The target was an SCP orthologue domain-containing protein from the bacterium Actinokineospora, possibly a single domain of the full protein.

Target sequence: MSAQAISLPLPTASELVAALHDHLARFAHVVAQPSSISVVTAQEYPVRVRLRGGTLAQTCAELLTWFESIEDGKTLVRRSPDGGTLILELRGHTADDVRVIVNGGLQWSLGWFPSLRAGQSTALGSALLSALAADPWEPDTTFPAAVINLSATGGDGR

Its site combined a loop stretch from Ser109 to Arg117, a helix bearing Ala127, Leu128 and Leu132, a loop running through Trp137, Thr141 and Phe143, and a helix bearing Val147 and Ile148. The binder was a 91-residue helical minibinder.

Starting design: MSQEEINEALIKINEKIVDYLKEKGHKMIAKQMYVALYNYLEGGDTSKEAKERAIESHVKLLEYNRDELSEEQVEFLKKMIEEFKEFLENN

This is the structural model for those sequences.
Amino acid sequence: MSAQAISLPLPTASELVAALHDHLARFAHVVAQPSSISVVTAQEYPVRVRLRGGTLAQTCAELLTWFESIEDGKTLVRRSPDGGTLILELRGHTADDVRVIVNGGLQWSLGWFPSLRAGQSTALGSALLSALAADPWEPDTTFPAAVINLSATGGDGR
Amino acid sequence: MSQEEINEALIKINEKIVDYLKEKGHKMIAKQMYVALYNYLEGGDTSKEAKERAIESHVKLLEYNRDELSEEQVEFLKKMIEEFKEFLENN
Repeated sequence: MSAQAISLPLPTASELVAALHDHLARFAHVVAQPSSISVVTAQEYPVRVRLRGGTLAQTCAELLTWFESIEDGKTLVRRSPDGGTLILELRGHTADDVRVIVNGGLQWSLGWFPSLRAGQSTALGSALLSALAADPWEPDTTFPAAVINLSATGGDGR
Repeated sequence: MSQEEINEALIKINEKIVDYLKEKGHKMIAKQMYVALYNYLEGGDTSKEAKERAIESHVKLLEYNRDELSEEQVEFLKKMIEEFKEFLENN
């Protein structure tokens, strides 16, 4: 754990690449191989990872592998401002506090997030992300108890 | 009804939709309808606005997939989505 409270200089591109390399070396057997990685200095999220994807299910599955490697990961889905692209995105940081965006884009269709408007984003829970990743899908139509009970509290349903 | 009981009832209505679609060979549409309810339930938001989005999602999914469905199948889904809407608006 870093005990440093002092402000540090912004990381250089070389420092970001080194930190990313160390992360990939640590999680090489966990994360899906990306299609590209870019480093842009002086950005809130200077490391950006593009997934290979292909389908919604594959993109979600790949995102889940990266989710396992990223600290304080938050997942969201967003629709591009022109409305044509659906983007599945994970934001978080490495153990070395390098902020990372991992995402994959798909051609927009109404089939999965029909109420999501152009330019809008919304949180994407891990349970829903896992359900989307399942392919082929032959689920029991029953929902998990955890999903049924998300709004339940002791006594409130009286 | 408790929120848990309400959620279980919503799931039962949605299961009729999903099971019908699976029986008719529309596995992808069935998954879309399953995911639409899952999104509402996982969000935990039971506001009027969240309910309206859940209803809208089902309606839009029917419209989006209409060309792959027979007229009989469309009529069945309309009836089930109306049952879903009526229940959700009253709970």

Nothing was measured at the bench; all structures and effects here came from prediction. Each candidate was a binder mutation made on the baseline, meaning the best design up to that point.

According to the prediction, the Tyr64→Ser variant bound the target worse than the baseline. Tyr64, on binder helix 3, had packed against the target's Leu110 and Gly111, and the variant had no reliable pose. Serine was probably too small to cover that patch, where glycine leaves backbone accessible to a flat ring.

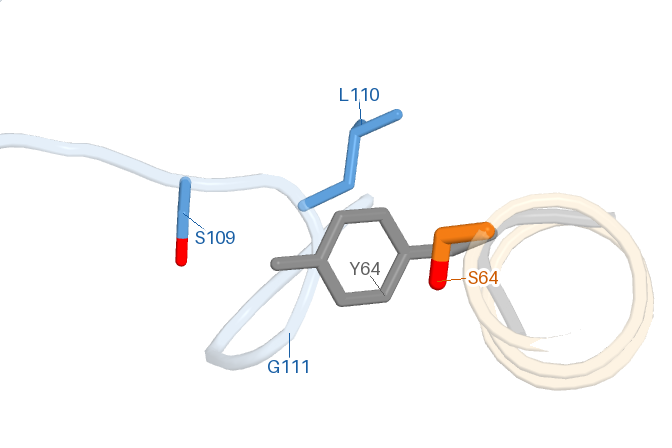
Tyr64→Ser beside target Ser109, Leu110 and Gly111, with the old side chain gray, the new one orange and target residues blue. The close-ups each come from a single predicted structure, whose polar contacts are dashed; the text follows the consensus of the predictions, so the two can differ.

The Tyr34→Lys variant was expected to bind far less avidly than the baseline. From helix 2, the tyrosine had rested against the target's Trp137, Thr141 and Phe143. With lysine the complex could not be modelled with confidence, suggesting that a flexible, charged chain was a poor substitute for a ring among these aromatics.

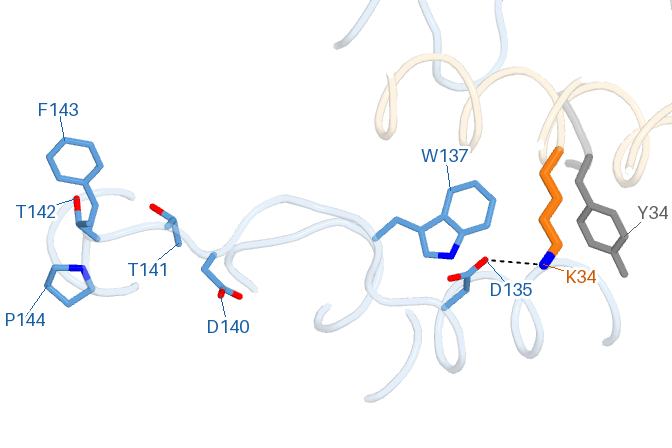
Tyr34→Lys with target Trp137, Thr141, Phe143 and their neighbours.

The computed verdict on Lys60→Asp was essentially unchanged binding. The helix 3 lysine had lain against target Pro114 and hydrogen-bonded to its backbone, whereas aspartate touched Leu110. Elsewhere, binder Asn39 gained contact with target Phe113, and binder Ser57 lost its hydrogen bond to target Ser115. These changes may have cancelled, and the baseline was kept.

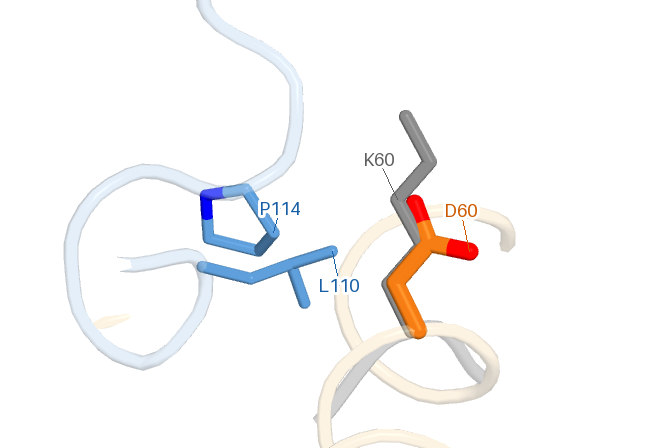
Lys60→Asp with target Leu110 and Pro114.

Ser57→Arg, also in helix 3, was predicted to weaken binding greatly. Serine had sat against the target's Pro114 and hydrogen-bonded to Ser115, while the arginine variant found no dependable placement. A long, positive side chain may have had no room so close to the loop.

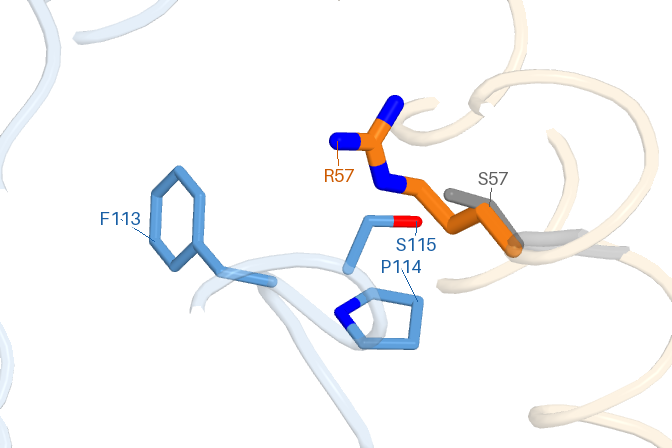
Ser57→Arg laid onto the earlier design's pose, with target Phe113, Pro114 and Ser115.

Grafting Glu15→Thr onto the baseline improved its predicted grip, and the mutation was carried forward. Glutamate on helix 1 had both packed against target Thr141 and hydrogen-bonded to it; threonine kept only the packing. Losing a bond did not explain the gain, though a short, neutral side chain may have been cheaper to bury.

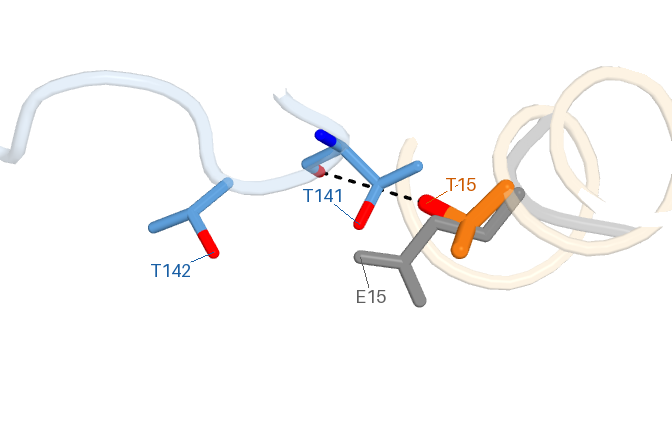
Glu15→Thr with target Thr141 and Thr142.

Ser57→Asp, compared with the new baseline, produced equivalent modelled binding. Aspartate preserved serine's contacts with target Pro114 and Ser115 and added a hydrogen bond to the Ser115 backbone, while binder Val18 came into contact with target Trp137. The additions brought no clear benefit, so serine stayed.

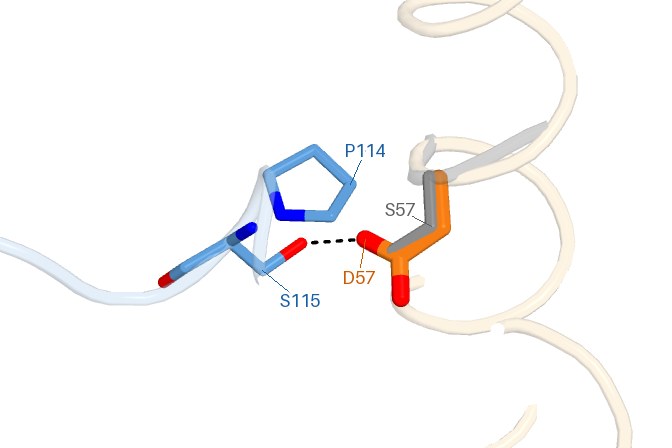
Ser57→Asp with target Pro114 and Ser115.

According to the prediction, the Arg53→Lys variant bound much as the baseline did. Both residues reached from helix 3 to target Ser115, although lysine lost a backbone hydrogen bond. Binder Glu4 and Val18 picked up contacts with target Ile148 and Trp137, respectively, and binder Lys60 moved near the like-charged target Arg117. With no net advantage, arginine was retained.

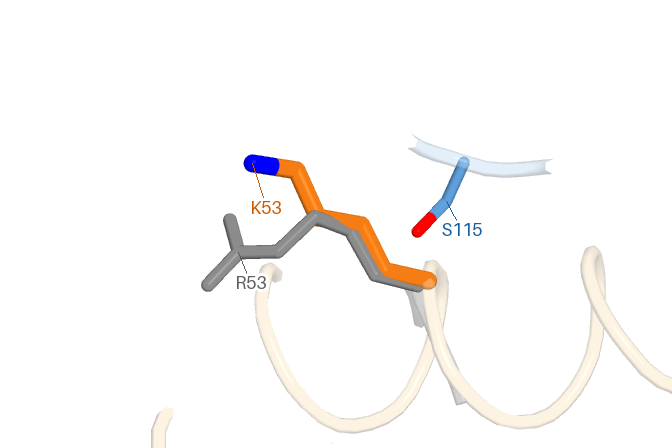
Arg53→Lys with target Ser115.

The Lys31→Glu variant was expected to bind much less avidly than the baseline. This helix 2 lysine had packed against the target's Trp112, Leu132 and Trp137 and hydrogen-bonded to the backbone of Leu132 and Ala134. Glutamate left the pose uncertain. Backbone carbonyls at the end of a helix welcome a positive hydrogen-bond donor, and a carboxylate would presumably have been repelled.

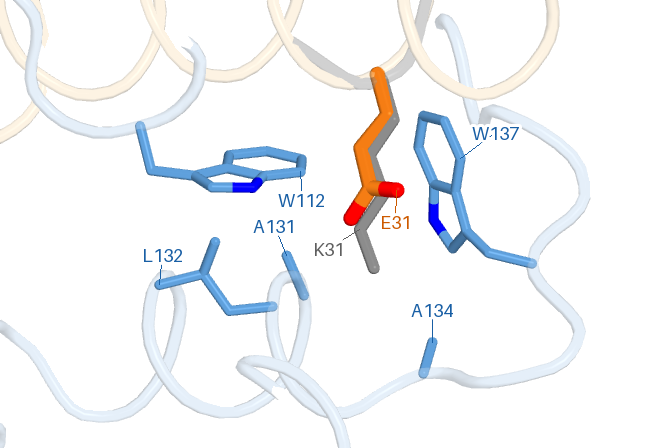
Lys31→Glu laid onto the earlier design's pose, with target Trp112, Ala131, Leu132, Ala134 and Trp137.

The computed verdict on Gly43→Lys was sharply reduced binding. The glycine, on helix 2, had made no lasting contact with the target, yet the variant could not be placed reliably. The contacts offered no explanation; the binder may have needed glycine's backbone freedom or small size there.

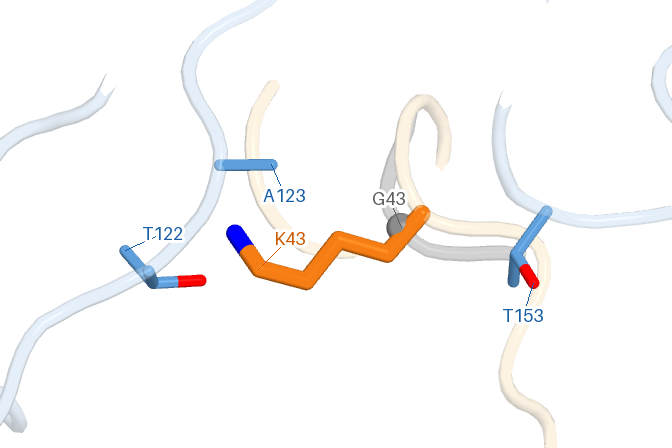
Gly43→Lys laid onto the earlier design's pose, with target Thr122, Ala123 and Thr153.

Tyr64→Asp in the binder weakened predicted binding severely. As with serine, removing the ring from the target's Leu110 and Gly111 left no trustworthy pose. Both results suggested that this patch needed broad nonpolar cover, with a charge perhaps adding a further penalty.

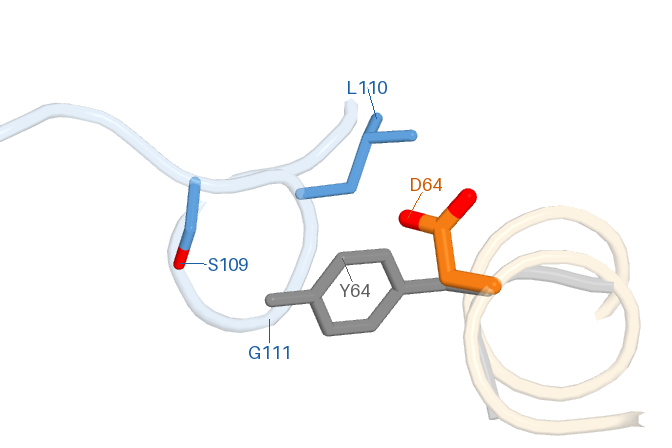
Tyr64→Asp laid onto the earlier design's pose, with target Ser109, Leu110 and Gly111.

Grafting Asn39→Ala onto the baseline tightened its modelled grip, and alanine joined Thr15 in the baseline. The helix 2 asparagine had only grazed target Phe113 and Leu128, and alanine just brushed Leu128. Such faint contacts said little, but alanine favors helices and may have relieved a nonpolar patch of an unpartnered amide.

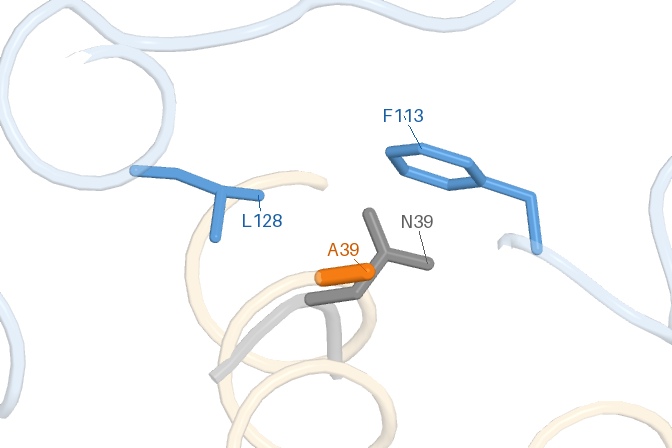
Asn39→Ala with target Phe113 and Leu128.

Lys60→Arg, set against that baseline, gave equivalent predicted binding and was not adopted. Arginine kept the packing and backbone hydrogen bond at target Pro114 but gave up lysine's contact with Leu110. Binder Tyr34 also lost a hydrogen bond to the backbone of target Asp140. Having accepted either charge, position 60 appeared permissive.

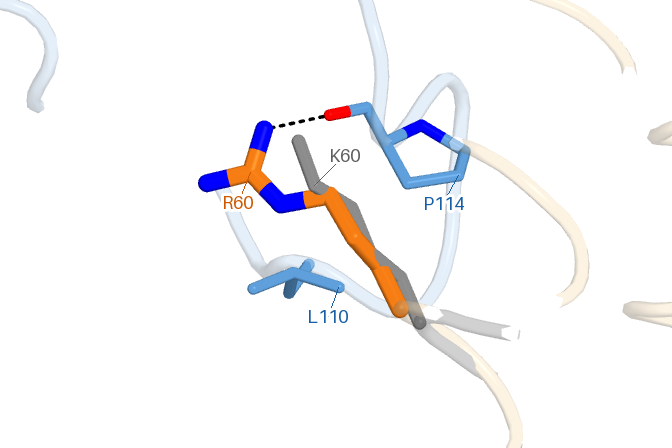
Lys60→Arg with target Leu110 and Pro114.

According to the prediction, the Lys31→Trp variant bound far worse than the baseline. Tryptophan still touched the target's Trp112 and Pro139 and reached Ala131 and Pro136, but it lost the packing against Leu132 and the backbone hydrogen bonds to Leu132 and Ala134. Together with the glutamate result, this implied that lysine's amine supplied something that extra bulk could not replace.

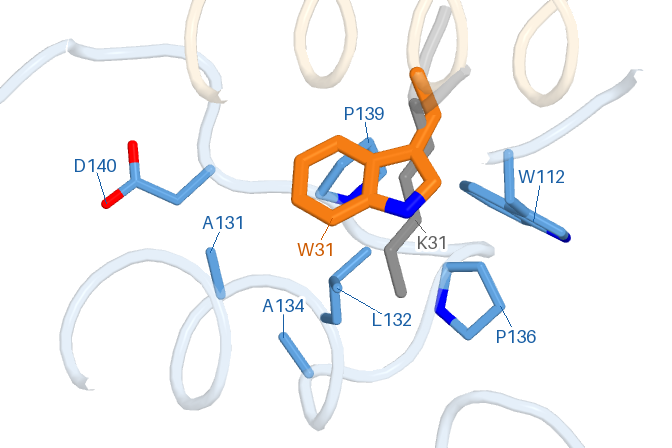
Lys31→Trp with target Trp112, Ala131, Leu132, Ala134, Pro136, Pro139 and Asp140.

The Ser57→Asp variant, now made on the baseline containing Ala39, was predicted to bind more avidly, and it became the baseline. Aspartate again kept the contacts with target Pro114 and Ser115 and added a bond to the Ser115 backbone. Binder Val18 again met target Trp137, while binder Tyr34 lost its bond to the target's Asp140 backbone. A short acceptor plausibly suited this loop, but the contacts did not reveal why the same mutation had been neutral earlier.

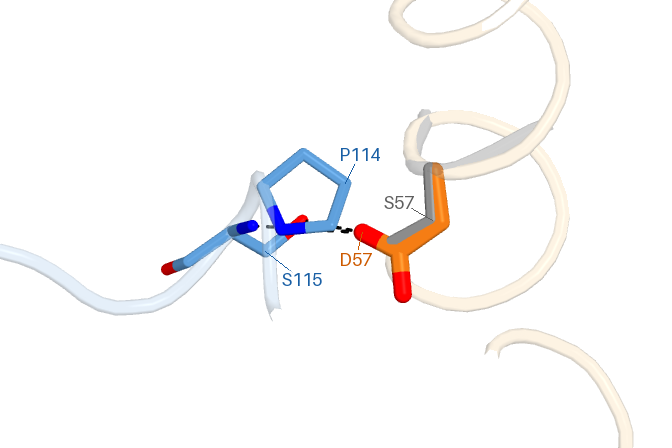
Ser57→Asp with target Pro114 and Ser115.

The computed verdict on Glu8→Lys was unchanged binding, so glutamate remained. Either residue packed from helix 1 against target Ile148, probably through the nonpolar part of its side chain, leaving the charge unimportant. Binder Val35 lost contact with target Leu128 at no evident cost.

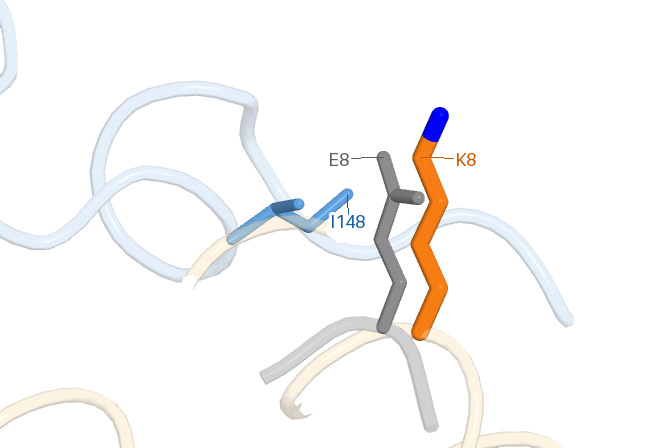
Glu8→Lys with target Ile148.

Tyr38→Leu in helix 2 was predicted to strengthen binding greatly and was carried forward. Leucine retained tyrosine's packing against the target's Ala127, Leu128, Phe143 and Val147, losing only Pro144. Nearby, binder Glu42 traded a hydrogen bond to the backbone of target Gly125 for bonds to the backbone of Ser126 and Ala127, and it packed against Ala127. The smaller, wholly nonpolar residue may have fitted the pocket better and let Glu42 settle against the start of the target helix.

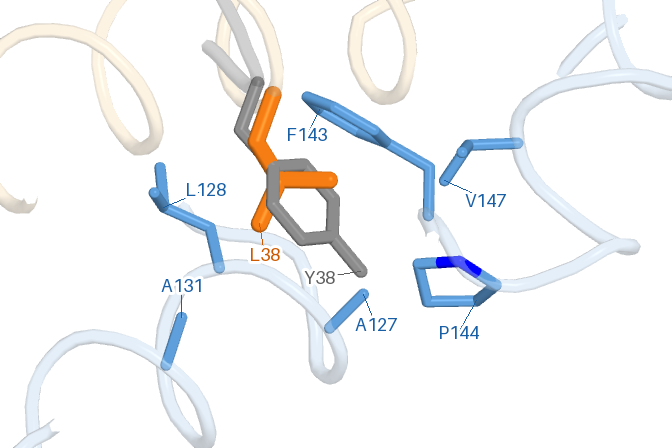
Tyr38→Leu with target Ala127, Leu128, Ala131, Phe143, Pro144 and Val147.

The best design overall carried Glu15→Thr/Tyr38→Leu/Asn39→Ala/Ser57→Asp. It was predicted to bind far better than the starting design, with a confidently modelled interface.

Final design: MSQEEINEALIKINTKIVDYLKEKGHKMIAKQMYVALLAYLEGGDTSKEAKERAIEDHVKLLEYNRDELSEEQVEFLKKMIEEFKEFLENN

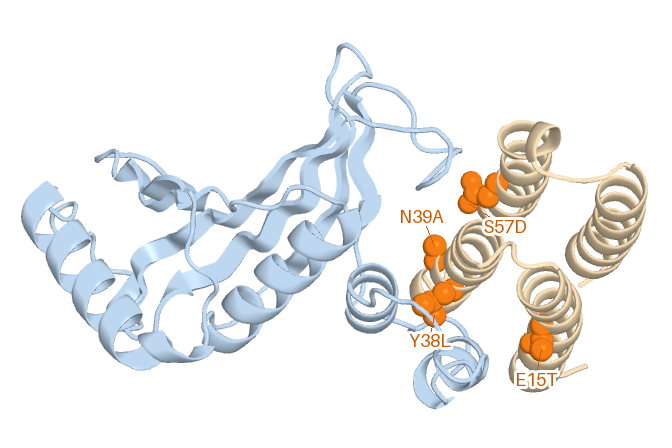
The whole final complex, with the target pale blue, the binder pale orange and side chains that differ from the start as orange spheres.

The predictions favored a nonpolar face on binder helix 2. Leucine at 38 suited the pocket formed by target Ala127, Leu128, Phe143 and Val147, alanine suited position 39, and tyrosine at 34 covered target Trp137 and Phe143. Binder Ile11, Val35, Leu37 and Leu41 extended this packing, though they were never varied. On helix 3, the predictions favored keeping Tyr64 over target Leu110 and Gly111.

The favored polar residues mostly met target backbone: lysine at 31 for Leu132 and Ala134, and, in the later baseline, aspartate at 57 for Ser115. Binder Glu42, also untested, bonded to the backbone of target Ser126 through Leu128. Threonine was preferred to glutamate at 15, while positions 8, 53 and 60 tolerated the replacements tried. The changes to avoid, according to the predictions, were small polar residues at 64, lysine at 34, glutamate or tryptophan at 31, arginine at 57, and lysine in place of Gly43.